The target was a metal-binding protein from Fusobacteriia, possibly a single domain of it.

Target sequence: MKKNIDQLKKKRETKFEFTEALEDVLIEGAIVPKVDVDYSIELVEGEVIIRGEYTAFIKTSCVRCLEELEVKVSGEFFGDYKESKEYKEYIESLGKEAQVLDDMVEELVDGEVDISSLVRDYIILDMPQFPVCEPECDGLEELTKYRDSGIDSRWQKLLDLKN

Starting minibinder sequence: MSEEERREIRKEYLRMLGELNENLHRAEREIEEEVREIAKNSKDPEEVERILKEKKEEYKREARKILKDIRIEYEKLMS

Predicted complex (target, then binder):
Amino acid sequence: MKKNIDQLKKKRETKFEFTEALEDVLIEGAIVPKVDVDYSIELVEGEVIIRGEYTAFIKTSCVRCLEELEVKVSGEFFGDYKESKEYKEYIESLGKEAQVLDDMVEELVDGEVDISSLVRDYIILDMPQFPVCEPECDGLEELTKYRDSGIDSRWQKLLDLKN
Amino acid sequence: MSEEERREIRKEYLRMLGELNENLHRAEREIEEEVREIAKNSKDPEEVERILKEKKEEYKREARKILKDIRIEYEKLMS
Repeated sequence: MKKNIDQLKKKRETKFEFTEALEDVLIEGAIVPKVDVDYSIELVEGEVIIRGEYTAFIKTSCVRCLEELEVKVSGEFFGDYKESKEYKEYIESLGKEAQVLDDMVEELVDGEVDISSLVRDYIILDMPQFPVCEPECDGLEELTKYRDSGIDSRWQKLLDLKN
Repeated sequence: MSEEERREIRKEYLRMLGELNENLHRAEREIEEEVREIAKNSKDPEEVERILKEKKEEYKREARKILKDIRIEYEKLMS
């Protein structure tokens, strides 16, 4: 689902609200058939601010017994986009060091915002770490034997949340 | 690239996403615990709740930035 910002700019309003269903959202090799979203798009001179909430039901596997189960995942999402000119000015106004710490603003591409892509990222972040059957199953003894494997060095440098 | 190599790259990518998700949830739990202590002595509970929400939003936005970097690396390896 993409929203055309240039078309929204032609209207009198500066804040728009949407209630939609995103279909067939691809999340890293799995398809979530439907994601319900409620969000607003606010146009502020050269900037597009998106705030919303989503609800999805995701098929995953119980970590205790590996049986397939469906978990409800919901959360809030946020996007802050600058038009290309304003984005370049913003990046240039930041010191090189500050760009690493405070780069939460994105560039608006082709005058559009990809709502499905934005929401997908937040679903990935909100997924439960240890989905389990409810009521709790007995589990599989074999799973406790394979917890430790080394991290490939190509990836280790990317795992640095606030450090 | 062999099919086995593709499977290993995807497996590591998914593991990295899982670790990012775990790190985020840990950070959120830590701030919730800190806020619970502050709320015991707070004269303005609405301000405390606002700060908690803002901090969680900051953590989640930072995690999303890391997610995008991980995805870029995955796409390079799979190309």

All structures and binding effects described here were computed rather than measured, and only experiments could confirm them.

## Step 1: positions 58, 67 and 68

The binder's second helix received E to L at position 58, L to I at position 67 and K to L at position 68. Together they were predicted to destabilize the complex severely. L67 had rested against target D121 and I124, K68 had formed a salt bridge with target E106, and E58 had no regular partner. Leucine cannot form that bridge, but the variant could not be placed reliably on the target, so the cause remained uncertain.

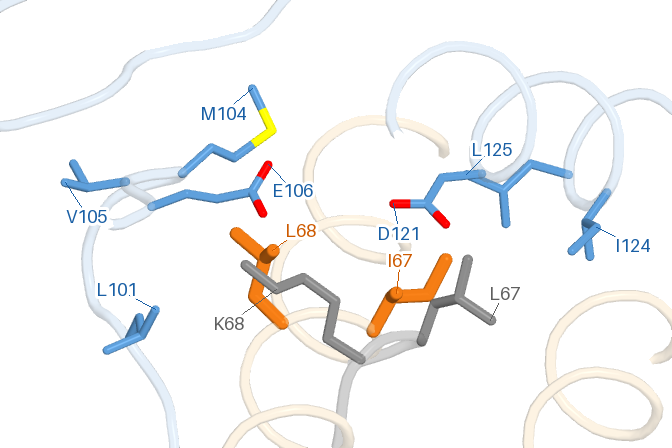
K to L at position 68 and L to I at position 67 near target E106, D121 and I124, with old side chains gray, new ones orange and target residues blue. Each close-up shows one of several predicted models, with close polar atoms joined by dashes; the text goes by what most predictions agree on, which may be fewer bonds.

## Step 2: positions 53 and 77

Changing K to E at position 53 and L to I at position 77 was expected to hurt. The binder shifted, position 53 lost its faint contact with target E76, and I77 did not keep leucine's contact with target W155. Placing an acid near another acid may have contributed, as may isoleucine's different shape.

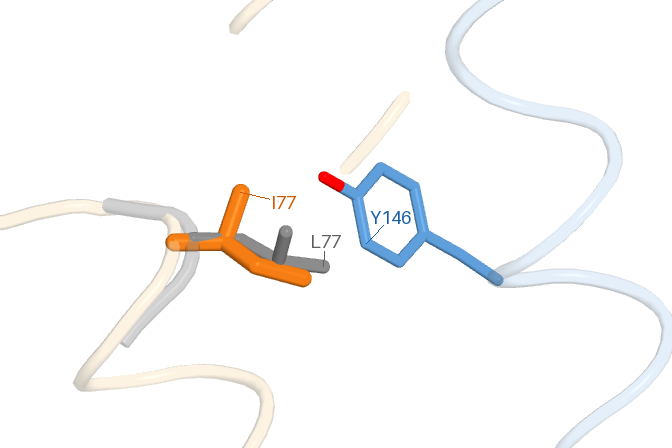
L to I at position 77 with target Y146, the old binder overlaid on the new pose.

## Step 3: positions 17, 22 and 61

Reduced affinity was predicted for L to N at position 17, E to H at position 22 and R to N at position 61. The binder moved, position 17 traded target E28 for I124, and H22 added a hydrogen bond to target Q129. However, R61 had lain against target F78 and M104, whereas the shorter asparagine only grazed M104. Binder K68 also lost its salt bridge. These losses plausibly outweighed the new bond.

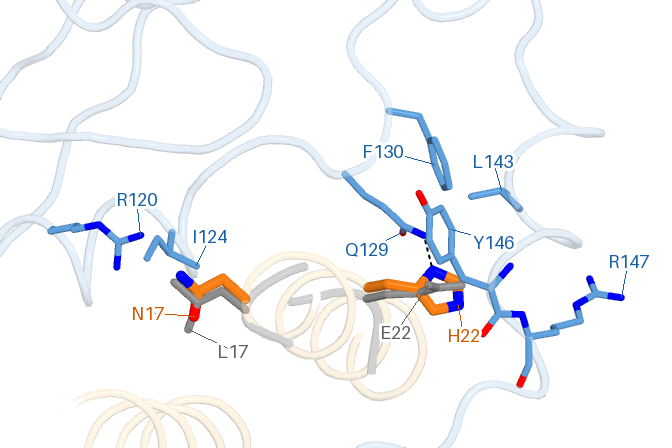
E to H at position 22 and L to N at position 17 near target I124 and Q129, the old binder overlaid on the new pose.

## Step 4: positions 19, 62 and 68

This step combined E to R at position 19, E to L at position 62 and K to R at position 68, and was predicted to stabilize the complex. R68 kept the salt bridge to target E106 and also lay against that residue. Position 19 lost contact with target I151, and position 62 exchanged target L161 for a light touch on M104. Elsewhere, binder H25 reached target Q129 and binder R64 reached target L118.

Removing glutamates may have suited this acidic target surface, although no mutation could be credited alone. The variant replaced the starting design as the current lead.

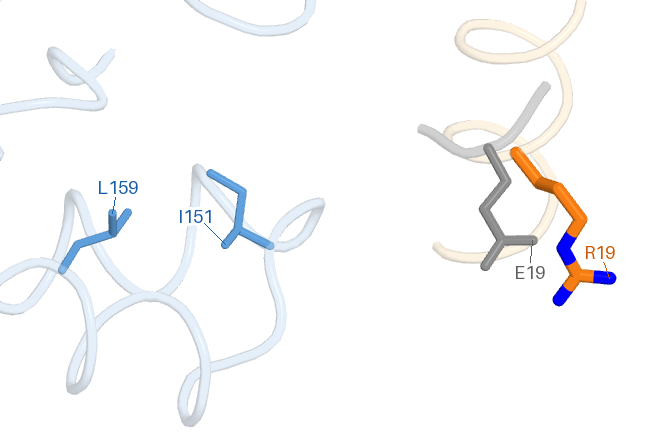
E to R at position 19 beside target I151 and L159.

## Step 5: positions 29, 53 and 71

Little change in affinity was expected from R to L at position 29, K to H at position 53 and R to Q at position 71. Position 29 gave up a marginal contact with target Q129. H53 and Q71 replaced salt bridges to target E76 and D121 with hydrogen bonds to the same residues. Q71 also removed a positive charge near target R120, and binder R68 gained a bridge to D121, which may have compensated. The mutations were not kept.

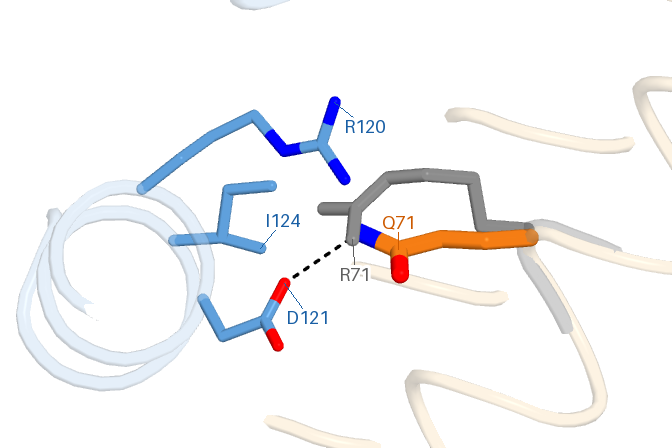
R to Q at position 71 near target R120 and D121, the old binder overlaid on the new pose.

## Step 6: positions 21 and 63

Mutating N to K at position 21 and A to F at position 63 was expected to hurt badly. In the first helix, N21 had hydrogen-bonded to the target backbone at I124, L125 and M127; lysine merely leaned against I124. F63 met target L125 as alanine had, but with far more bulk, and binder Y13 lost its hold on target E28. Either the missing backbone bonds or crowding could have been responsible.

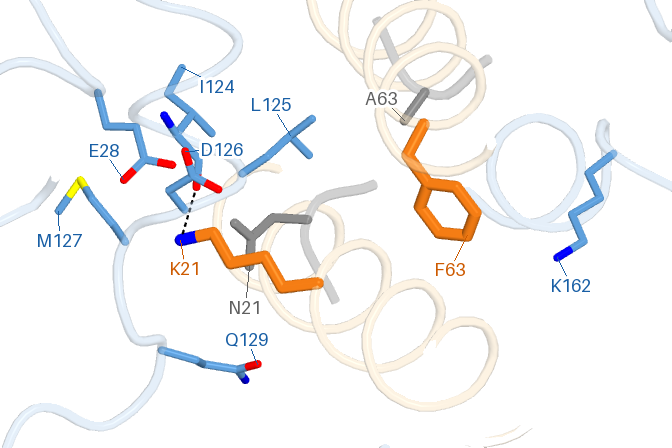
N to K at position 21 and A to F at position 63 around target I124, L125 and M127.

## Step 7: positions 13 and 53

With Y to N at position 13 and K to N at position 53, the complex was predicted to be strongly destabilized. Y13 had touched and hydrogen-bonded to target E28, while K53 had paired with target E76. Short, neutral asparagines might reach neither partner, but no dependable binding arrangement emerged to test that explanation.

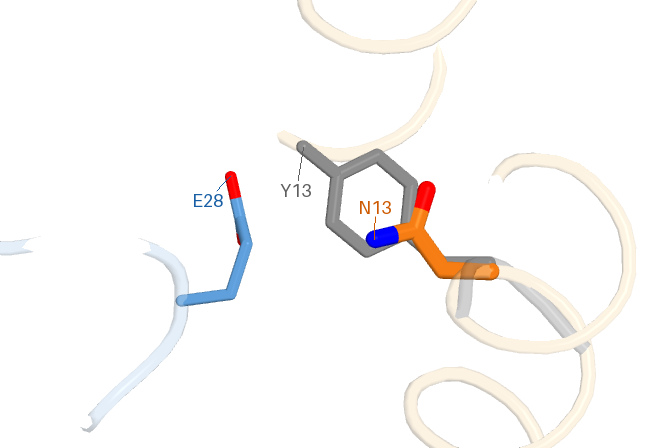
Y to N at position 13 near target E28, the variant overlaid on the earlier design's pose.

## Step 8: positions 58 and 61

A large reduction in affinity was predicted for E to V at position 58 with R to W at position 61. Position 58 made no lasting contact in either form. Tryptophan left arginine's partner, target F78, for the target loop at D102, D103 and M104, while binder Y13 and L17 lost contacts with target E28. A bulky, neutral ring probably suited this acidic neighborhood less well than flexible, positive arginine.

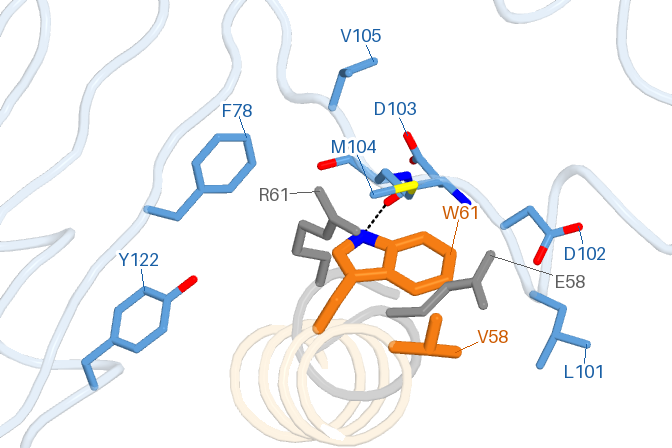
R to W at position 61 and E to V at position 58 near target F78, D102, D103 and M104.

## Step 9: positions 53 and 61

The pairing of K to R at position 53 and R to P at position 61 was expected to hurt. Despite retaining a positive charge, R53 lost the salt bridge to target E76. P61 still touched target F78 and added M104, but proline lacks the backbone hydrogen that a helix needs and may have strained it. The current lead stayed unchanged.

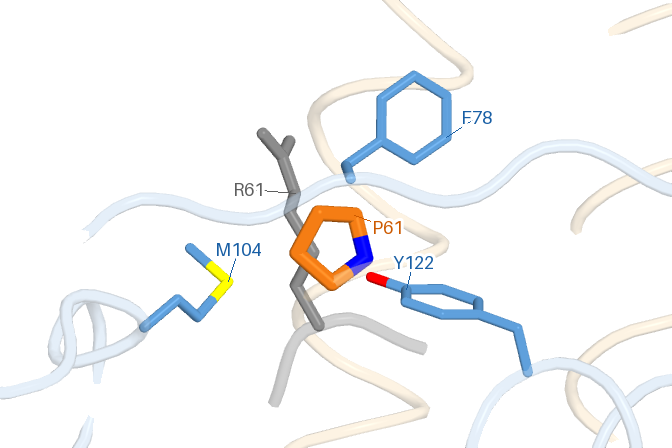
R to P at position 61 beside target F78 and M104.

## Step 10: positions 28 and 68

E to L at binder position 28 and R to K at position 68 were predicted to leave stability about the same. Neither residue at position 28 engaged the target consistently. Lysine at 68 preserved both the close contact and the salt bridge with target E106, suggesting that either positive side chain could serve. The current lead retained E28 and R68.

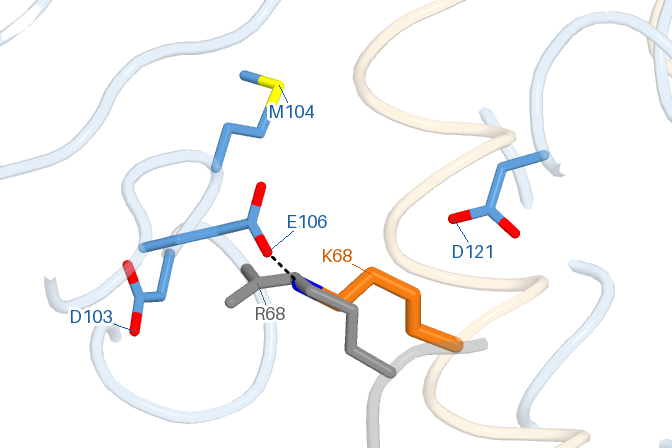
R to K at position 68 beside target E106.

## Step 11: positions 21 and 68

Next came N to L at position 21 and R to M at position 68, which were expected to reduce affinity sharply. Leucine touched target L125 but could not reproduce asparagine's hydrogen bonds to the target backbone. Methionine stayed against target E106 without a salt bridge. Both sites thus kept surface contact while losing polar interactions, a likely reason for the decline.

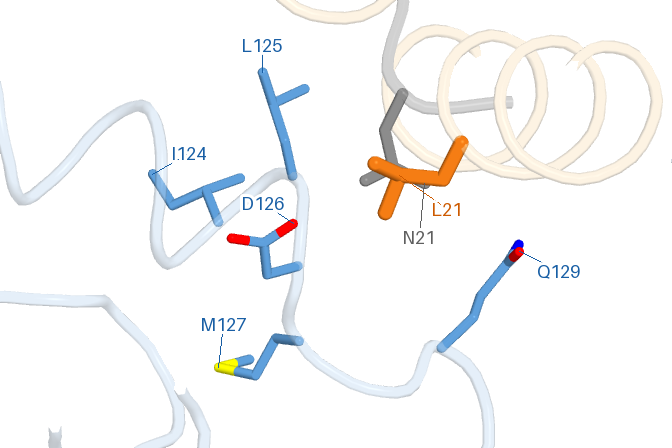
N to L at position 21 near target I124, L125 and M127.

## Step 12: positions 17 and 21

L to I at position 17, together with N to R at position 21, was expected to enhance affinity. As the binder repositioned, R21 kept a hydrogen bond to the backbone of target I124, formed a salt bridge with target E28, and lay along M127 and Q129, hydrogen-bonding to the latter. I17 only brushed target E28 and I124, and binder Y13 released target E28.

Arginine's broad, branched tip can donate hydrogen bonds in several directions, which may explain why it formed a network that lysine and leucine had not. Its effect was not separated from that of I17, and both were carried into the current lead.

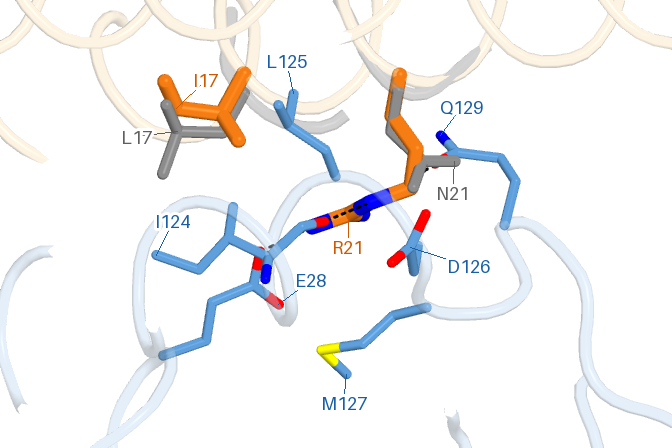
N to R at position 21 and L to I at position 17 among target E28, I124, M127 and Q129.

## Step 13: positions 61 and 64

Substituting R to E at position 61 and R to K at position 64 was predicted to destabilize the complex greatly. The binder shifted, and E61 lost target F78 while hydrogen-bonding to Y122. R64 had bridged target E106 and D121; lysine kept the E106 bridge but lost the D121 bridge and contact with L118. New hydrogen bonds and added contacts with target W155 apparently could not offset the poorer charge matching.

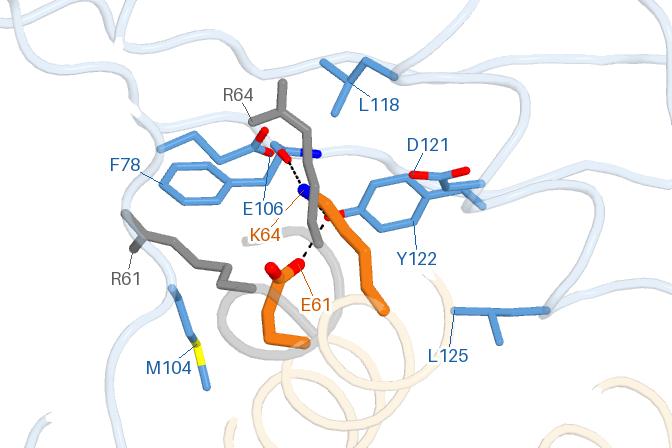
R to K at position 64 and R to E at position 61 near target F78, E106, D121 and Y122.

## Step 14: positions 57 and 70

The mutations E to M at position 57 and I to L at position 70 were expected to help. E57 had touched target F78 and formed a salt bridge with R51. In an adjusted pose, methionine gave up that bridge and spread across target E76, F77, F78 and Y122, a largely aromatic patch suited to its flexible, nonpolar chain. L70 reached target W155 and L158, where isoleucine had made no consistent contact. Better hydrophobic contact was a plausible explanation, and this variant became the current lead.

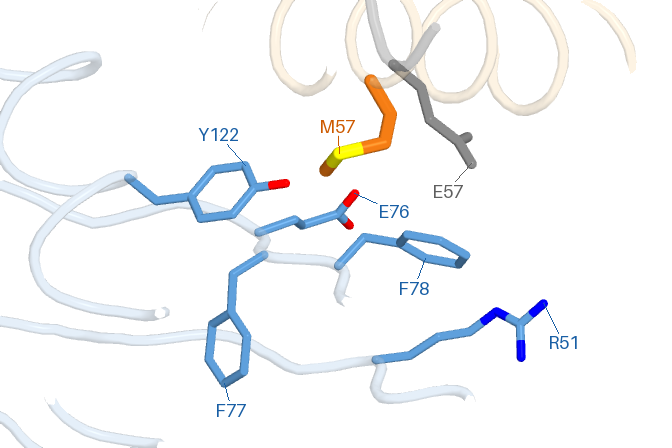
E to M at position 57 against target E76, F77, F78 and Y122.

## Step 15: positions 15 and 58

No appreciable affinity change was predicted for R to H at position 15 with E to D at position 58. Histidine lost arginine's hydrogen bond to the backbone of target G150 and only skimmed D148 and S149. D58 lost a weak contact with target M104. These interactions appeared dispensable, but the variant offered no advantage and was set aside.

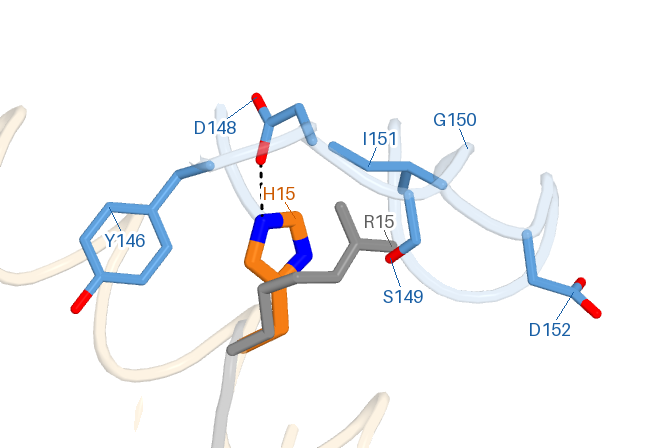
R to H at position 15 near target D148, S149 and G150.

## Step 16: positions 23 and 70

Introducing N to L at position 23 and L to I at position 70 was expected neither to help nor to hurt. L23 gained contact with target I151, which asparagine had lacked, while I70 lost target W155 and L158. The changes may have cancelled, or position 70 may have contributed little to step 14. The current lead was retained.

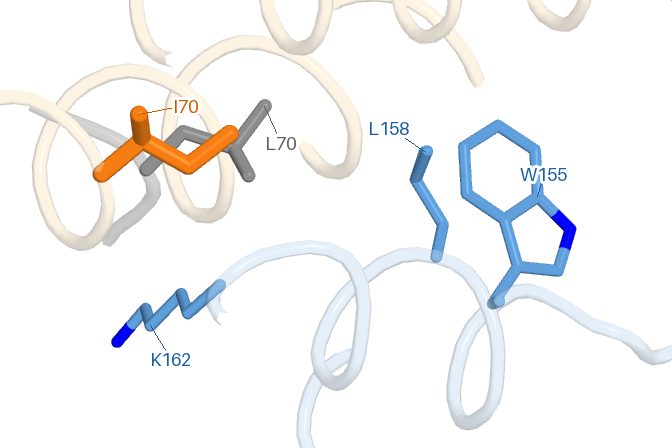
L to I at position 70 near target W155 and L158.

## Step 17: positions 23 and 62

Predicted stability was essentially unchanged by N to K at position 23 and L to A at position 62. K23 added a hydrogen bond to the backbone of target L159. L62 had only lightly touched target L101, M104, L161 and K162, and alanine still grazed M104, suggesting little need for a large side chain there. Neither mutation was adopted.

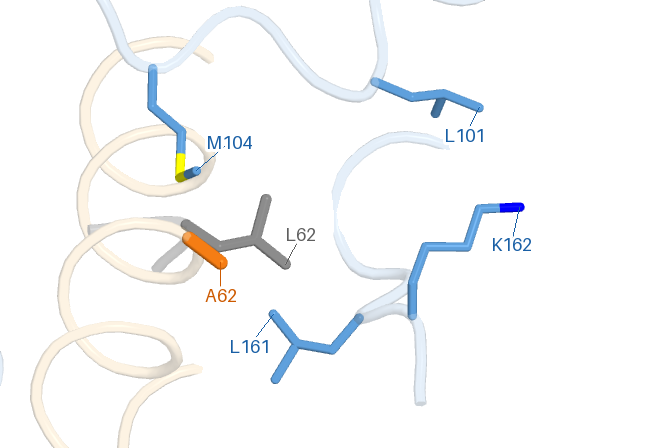
L to A at position 62 near target L101, M104, L161 and K162.

## Step 18: positions 61, 64 and 71

R to W at position 61, R to N at position 64 and R to N at position 71 were together expected to reduce affinity drastically. W61 touched target F78 and M104 but lost arginine's salt bridge to D80. N64 retained only target Y122, giving up the bridges to E106 and D121, and N71 also lost its bridge to D121. Stripping so much positive charge from opposite these acids probably caused the decline, and the variant was discarded.

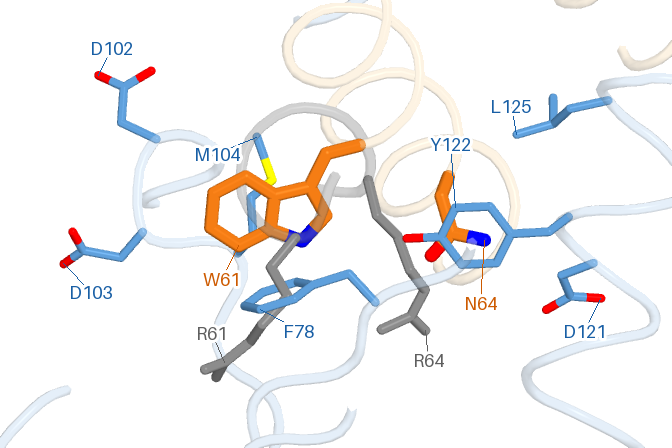
R to N at position 64 and R to W at position 61 near target F78, M104, D121 and Y122.

## The resulting design

The best design was the lead from step 14, which carried the mutations of steps 4, 12 and 14. It was predicted to form a far more stable complex than the starting design, with a confidently modelled interface.

Final sequence: MSEEERREIRKEYLRMIGRLRENLHRAEREIEEEVREIAKNSKDPEEVERILKEKKMEYKRLARKILRDLRIEYEKLMS

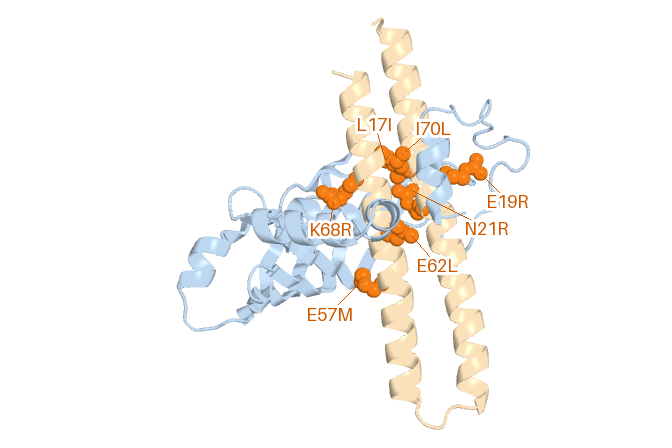
The whole final complex, with the target pale blue, the binder pale orange and side chains that differ from the start as orange spheres.

## What the predictions favored

Because mutations came in groups, preferences at single positions remained inferences. On the second helix, the predictions favored positive side chains facing target acids: R61 near D80, R64 between E106 and D121, and arginine or lysine at 68 beside E106. On the first helix, they favored a versatile hydrogen-bond donor at position 21, best of all arginine alongside I17, linking target E28, Q129 and the I124 backbone.

Nonpolar contacts completed the interface. Binder M57 covered the patch around target F78 and Y122, while binder L20, L24, A63 and L67 surrounded target L125. Binder M16, L70 and L77 met target W155, although gains and losses there did not reliably track predicted affinity. Binder positions 15, 23 and 62 appeared more tolerant.

The changes to avoid were those found in the poorest-performing variants: replacing R61 or R64, removing the positive charge at 68, and putting lysine or leucine at 21. Bulk at 63 and asparagine at 13 were also suspect. Extra contacts generally did not rescue predicted affinity when these central charge pairs or backbone hydrogen bonds were lost.